# Fitting a minibinder to a ricin B lectin domain

A tryptophan formed the very end of the target's chain, at a binding site built almost entirely from loops. The target was a ricin B lectin domain-containing protein from Actinomycetes, and the binder was an 80-residue helical minibinder. All structures and outcomes here were computed, and none was confirmed by experiment.

Target sequence: MSKTTKIIARVASVATTAACALALSTAAHAEAAAYKTLVNLNSGKCLAVPNSSTANGTGLIQWTCSGDGEQQWQLEGVEGGNGDRYRVRNLNSNKCLAMPSASTANGTQAVQWTCNGGSEQIWIHDSINRLRNLNSDRCLAVPNASTANGTEAIQWTCSTSTDQRWLW

Starting binder: DKSEEELKEEMKADIREILEEIENNEMDDETLNDIFQKIHRLFQKYGHNEELRKELIKGFKELIEKIDEKIEEQKEESSQ

Predicted structure:
């Protein structure tokens, strides 16, 4: 709710000469097209698809932020919950952040996968910026609070640790 | 163009602005979202430089501690 309102307000401030109907339409389209980095609060690094892969099952990592498309993600609101449920789509591959095989196990590496609406591809982005998987109820994390490039992004029992907080 | 020292001073001022927002407001969902959006932008602005990124993370850890303290204080007040 509040994220959508802020995005609309910022876009609307640029369109001073457009008709109201056009400005409202433009703001809605801009919101749907927003892609931003997911920055890990512990490391300051970005959630990334290695080697700009477009393949299903490619394991995700953290990497120094470049701003390139394989590090850009759209949080697309989906119905349910308190307006905090999202599909997380990669700009480069057009695929979704997912837990493979609907795994609920700690330590399972997240992957990109063709978007299909499964609960393992639905994430709750909460007020302290954790990404909690709807299927497993675990949070996207970087193991051992690693700051190294190439460290796998995994699901893990949710905590308030900054390695589980992803800013968008 | 700008020296590393100039960038560090600029970064310190940006972090101070966020601290003021934390100190002057209750930590409701809207305020937390605004604060974290600012932190996100600072990572984009300074995060390409490894030394600045490390200093940014240190500054943000202090901010997170302040946020957590304030949230805890708010919960205690509301539980009376």
């Amino acid at each position: 709710m509040s994220k959508t309102t802020k995005i609309i307000a910022r876009v609307a401030s640029v369109a001073t000469t457009a008709a109201c109907a056009l400005a409202l339409s433009t703001a809605a389209h801009a919101e749907a097209a927003a892609y931003k980095t997911l920055v890990n609060l512990n490391s300051g690094k970005c959630l990334a698809v290695p080697n700009s892969s477009t393949a299903n099952g490619t394991g995700l990592i953290q990497w120094t932020c470049s701003g390139d498309g394989e590090q850009q993600w759209q949080l697309e609101g989906v119905e349910g919950g308190n307006g905090d449920r999202y599909r997380v789509r990669n700009l480069n591959s057009n695929k979704c952040l997912a837990m493979p095989s609907a795994s609920t196990a700690n330590g399972t590496q997240a992957v990109q996968w063709t978007c299909n609406g499964g609960s393992e591809q639905i994430w709750i982005h909460d007020s302290i910026n954790r990404l909690r998987n709807l299927n497993s109820d675990r949070c996207l994390a970087v193991p051992n609070a690693s700051t190294a490039n190439g460290t796998e992004a995994i699901q893990w029992t949710c905590s308030t640790s900054t390695d589980q907080r992803w800013l968008w | 163009d700008k020296s590393e020292e100039e960038l560090k001073e600029e970064m310190k001022a940006d972090i101070r602005e966020i601290l003021e927002e934390i100190e002057n407001n209750e930590m409701d969902d809207e305020t937390l979202n605004d604060i974290f959006q600012k932190i996100h932008r600072l990572f984009q602005k300074y995060g390409h430089n490894e030394e600045l990124r490390k200093e940014l993370i240190k500054g943000f850890k202090e901010l997170i501690e302040k946020i957590d303290e304030k949230i805890e204080e708010q919960k205690e007040e509301s539980s009376q």

The binder met the site with its second and third helices. On helix 2, F36, I39, H40 and F43 all rested against target L167. Binder H40 also lay against the terminal tryptophan, target W168, and hydrogen-bonded to target T37, while binder Q37 hydrogen-bonded to target K36 and the W168 backbone. On helix 3, R53, I57 and I64 met target G44, S43 and L41, respectively.

Each mutant was made from the running best, initially this design, and compared with it. All mutations were in the binder.

## 1. R53→V

With R53→V, predicted binding was far weaker. The arginine, on helix 3, had lain against target G44, despite the like charge of target K45 nearby. Valine only grazed target S43 and G44, and the binder shifted position. The long side chain may have supplied reach that mattered more than any repulsion.

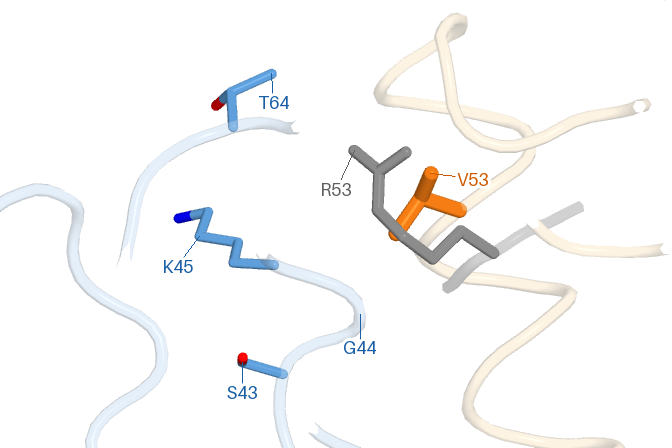
R53→V is shown near target S43, G44 and K45, with the old side chain gray, the new one orange and target residues blue. These views use one predicted model apiece and draw its polar contacts as dashes; the discussion ignores those that don't recur across predictions.

## 2. F36→Y

F36→Y ranked about level with the running best and was not kept. Both rings sat against target N129 and L167, suggesting room for the added hydroxyl but no reward for it. Elsewhere, contacts were traded: binder F60 replaced I64 against target L41, binder I57 gained target G44, and binder H40 lost target V39.

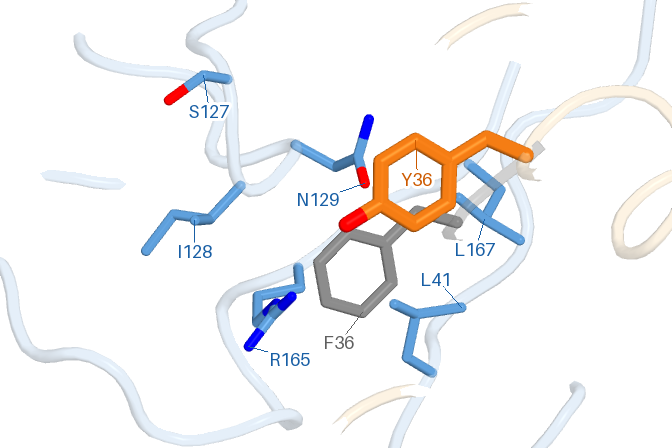
F36→Y is shown with target L41, I128, N129 and L167.

## 3. L32→Q

L32→Q was expected to hurt binding. Both side chains only brushed target S127 from helix 2, while binder I64 lost target L41 and binder I57 gained target G44. A polar amide may have supported the helices less well than leucine, but the contacts gave no clear cause.

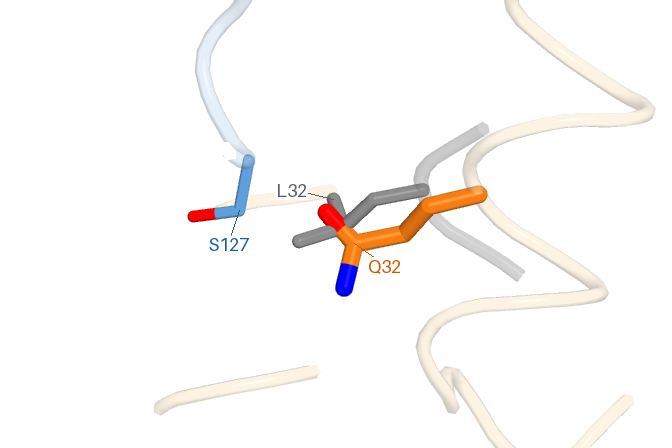
L32→Q is shown beside target S127.

## 4. D68→G

D68→G ranked far lower, and the model could no longer place the binder reliably. The aspartate, on helix 3, had made only slight contact with target R165. Glycine removed a negative charge near that arginine and also tends to loosen helices, so either effect could have contributed.

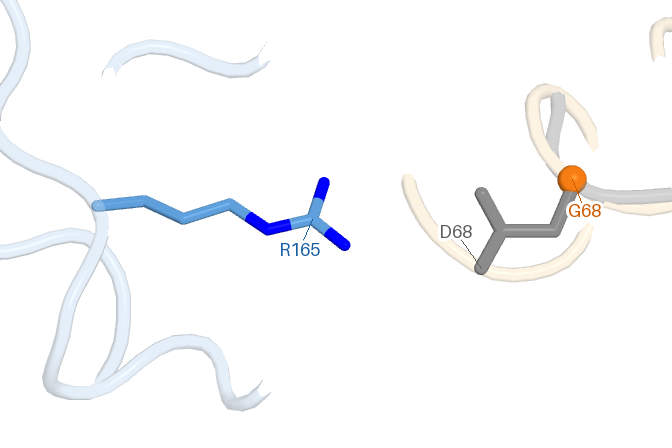
D68→G is overlaid on the earlier design's pose beside target R165.

## 5. N33→I

By the model, N33→I made the binder far less likely to bind. The asparagine, on helix 2, had no consistent contact with the target, yet the mutant had no dependable docked position. The contacts did not explain this loss.

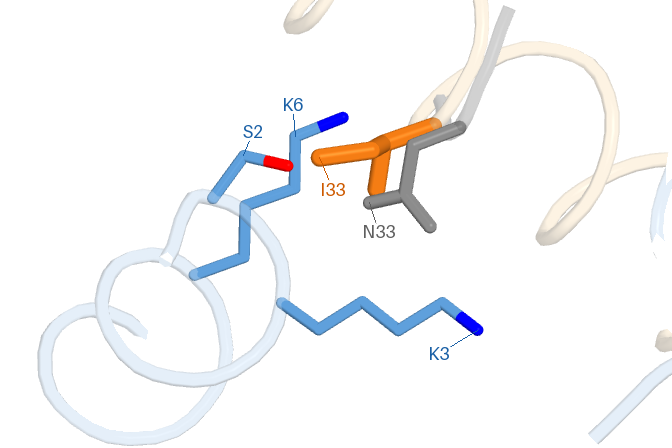
N33→I is overlaid on the earlier design's pose near target S2, K3 and K6.

## 6. D68→W

Predicted binding fell sharply with D68→W. A bulky ring replaced the small acid at the edge of target R165, and the binder's placement became uncertain. Glycine and tryptophan lie at opposite extremes of size, so their shared result pointed toward the missing carboxylate.

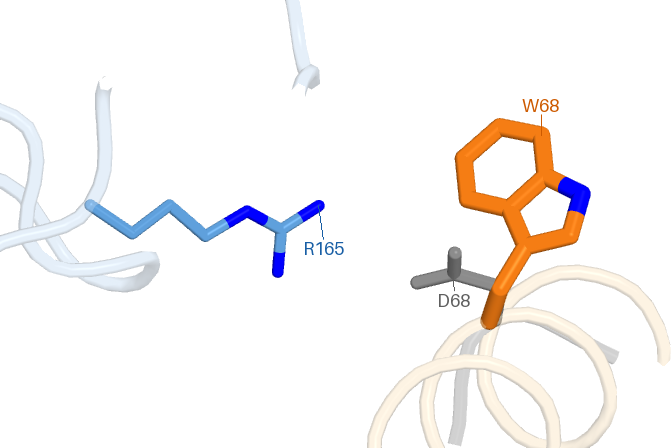
D68→W is overlaid on the earlier design's pose beside target R165.

## 7. D34→R

The D34→R mutant ranked lower. Neither residue made lasting contact with the target from helix 2, although binder R53 lost its packing against target G44. Reversing the charge might have been unfavorable near the target's basic K6 and R10, but no direct contact supported that inference.

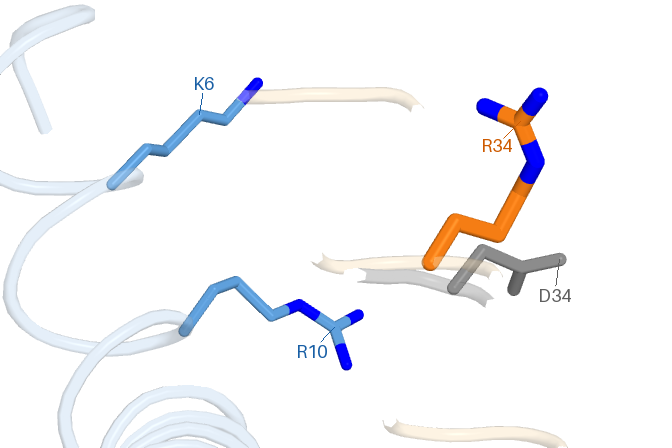
D34→R is shown with target K6 and R10.

## 8. D34→E and E72→A

Together, D34→E and E72→A weakened predicted binding. Neither position, on helices 2 and 3 respectively, engaged the target consistently before or after. Binder H40 lost target V39, binder I57 gained target G44, and binder R53 no longer sat close to target K45. Position 34 stayed acidic, so charge reversal could not explain this result, and the two mutations could not be judged separately.

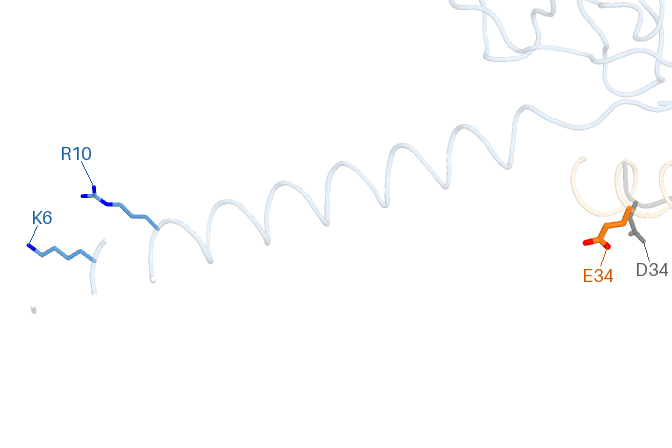
D34→E is shown with target K6 and R10.

## 9. I39→M

I39→M made predicted binding far stronger, and this mutant became the running best. Methionine rested on target L167, as isoleucine had, but its neighbors rearranged. Binder H40 exchanged packing on target V39 for target K36, and binder F43 exchanged target L167 for target C65. Binder I57 took over from R53 against target G44.

Isoleucine branches close to the backbone, whereas methionine is unbranched, flexible and more comfortable in a helix. It may therefore have let helix 2 settle more easily against the target while remaining hydrophobic.

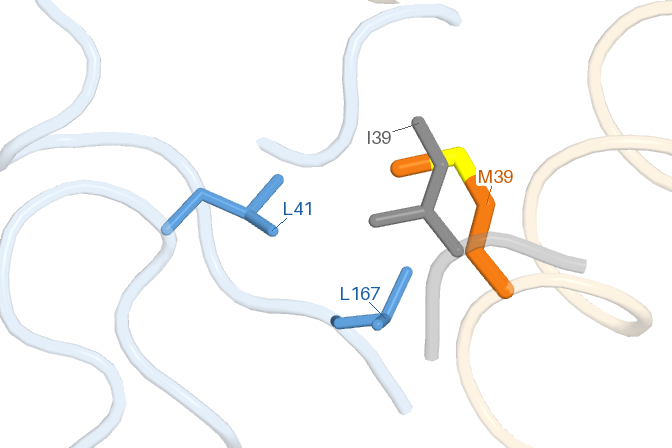
I39→M is shown with target L41 and L167.

## 10. D68→Q

D68→Q, made with M39 now in place, ranked far lower. In the running best, the aspartate formed a salt bridge with target R165; with glutamine, no reliable binding position emerged. Glutamine is polar and suits helices but carries no charge, which strengthened the inference that this position needed an acid.

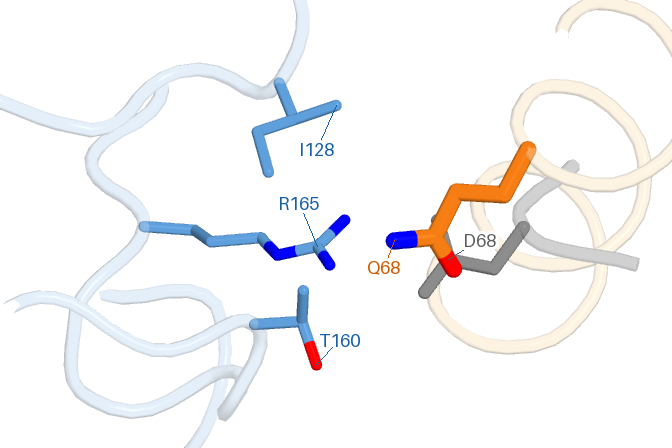
D68→Q is shown with target I128, T160 and R165.

## 11. I67→V

I67→V left predicted binding essentially unchanged and was not carried forward. Neither side chain had a persistent target contact from helix 3. Trimming one carbon while keeping a branched, hydrophobic residue was apparently tolerated.

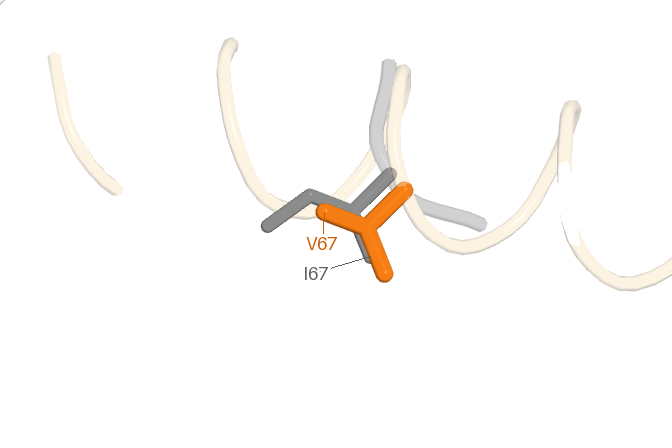
I67→V is shown with no target residue close enough to be drawn.

## 12. M39→F and I57→V

The pair M39→F and I57→V was expected to hurt binding badly. Binder M39 had rested on target L167 and binder I57 on target G44, and the mutant could not be docked with any certainty. A rigid ring may have crowded the first spot, or the shorter valine may have fallen short of the second. Neither mutation was tested alone.

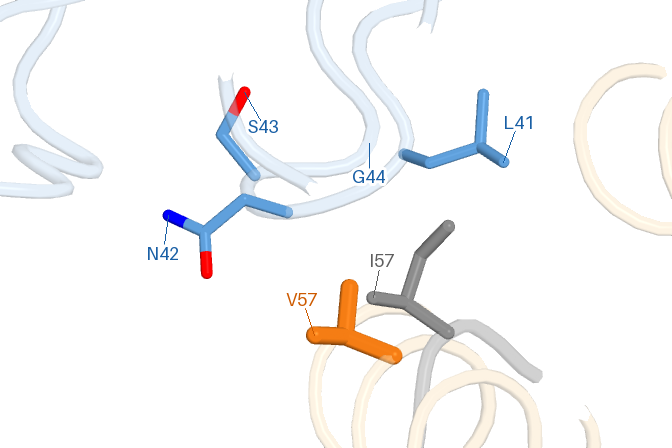
I57→V is shown with target L41, N42, S43 and G44.

## 13. K61→R and I64→V

Combining K61→R with I64→V made little difference to the ranking, and the running best stayed. On helix 3, lysine had packed against target N42 and hydrogen-bonded to both its backbone and side chain. Arginine kept the packing and the backbone bond. At position 64, isoleucine had pressed against target L41 and T162, whereas valine only skimmed these and target R165. The lost contacts seemed dispensable, unless one mutation offset the other.

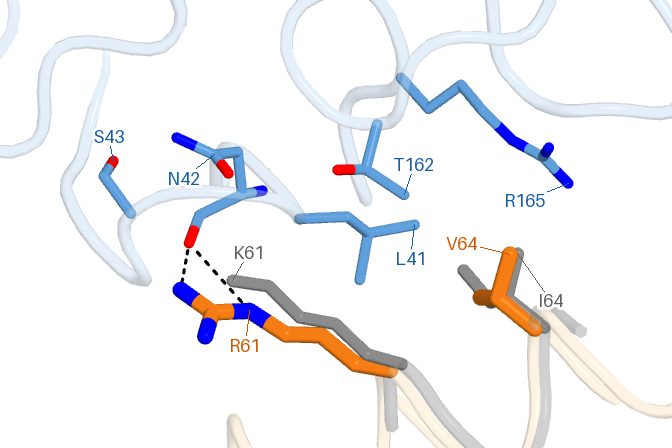
K61→R and I64→V are shown with target L41, N42, T162 and R165.

## 14. E62→P and I64→T

With E62→P and I64→T, predicted binding was stronger, and this mutant became the running best. Position 62 had no regular target contact as either residue. Threonine at 64 gave up isoleucine's packing on target L41 and T162, making only glancing contact with them and target R165.

Elsewhere, binder F36 gained target I128, binder H40 regained target V39, and binder F43 returned from target C65 to L167. Binder M39 lost its packing on target L167, as did binder I57 on target G44. Proline often bends a helix and threonine is smaller and more polar than isoleucine, so either could have reseated the binder. Neither could be credited alone.

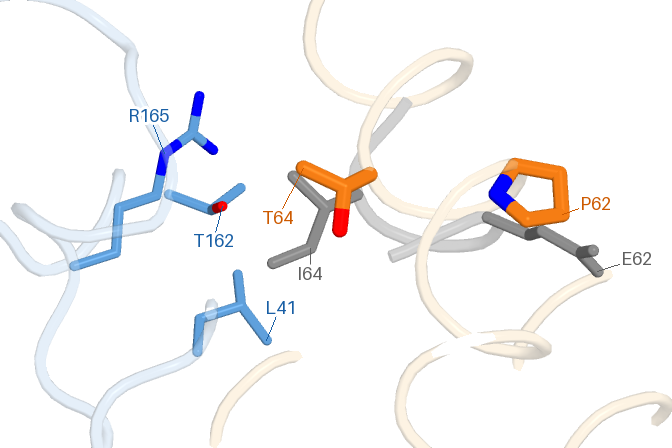
E62→P and I64→T are shown with target L41, T162 and R165.

## 15. F43→L

F43→L, added to that design, ranked about the same and was not kept. On helix 2, phenylalanine had spanned target V39, L41, G44 and L167. Leucine retained only target V39, while binder I57 regained target G44. That may have partly compensated, but the broad ring contact was evidently not essential to the ranking.

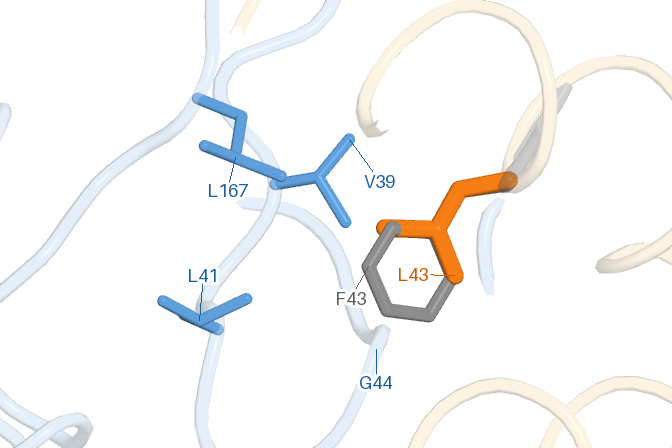
F43→L is shown with target V39, L41, G44 and L167.

## The final design

The overall best was mutant 14, carrying I39→M, E62→P and I64→T. It ranked far higher than the starting design, and its interface was predicted with confidence.

Final binder: DKSEEELKEEMKADIREILEEIENNEMDDETLNDIFQKMHRLFQKYGHNEELRKELIKGFKPLTEKIDEKIEEQKEESSQ

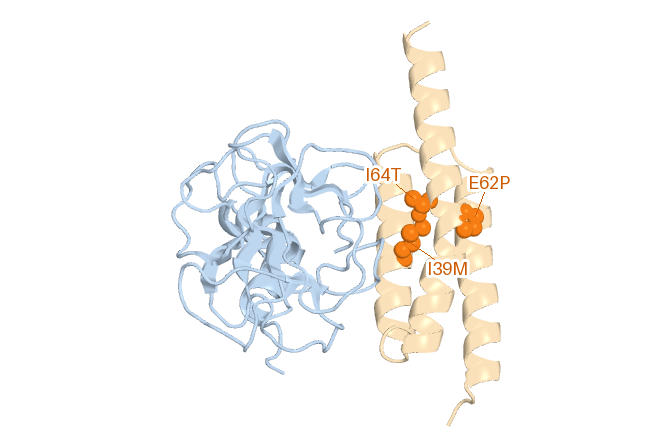
The whole final complex is shown with the target pale blue, the binder pale orange and the side chains that differ from the start as orange spheres.

## What the target wanted from a binder

The predictions favored a hydrophobic face on helix 2 over target V39, L41 and L167, supplied by binder F36, H40 and F43. Tyrosine served about as well at 36, as did leucine at 43. Methionine was strongly preferred to isoleucine at 39, although it no longer packed on target L167 in the final model. Polar side chains completed this face: binder H40 and Q44 hydrogen-bonded to target T37, and binder Q37 to target K36 and the W168 backbone. Those positions were never varied.

On helix 3, the predictions favored aspartate at 68, paired with target R165, and the long arginine at 53 against target G44. Binder I57 rested on target S43. Position 64 did not appear to need a large side chain, though threonine ranked higher only in company with proline at 62.

The predictions argued most strongly against neutral residues at 68, valine at 53, isoleucine at 33, and phenylalanine at 39 combined with valine at 57. They also disfavored glutamine at 32, arginine at 34, and glutamate at 34 combined with alanine at 72, so a position with little target contact was not necessarily free to change.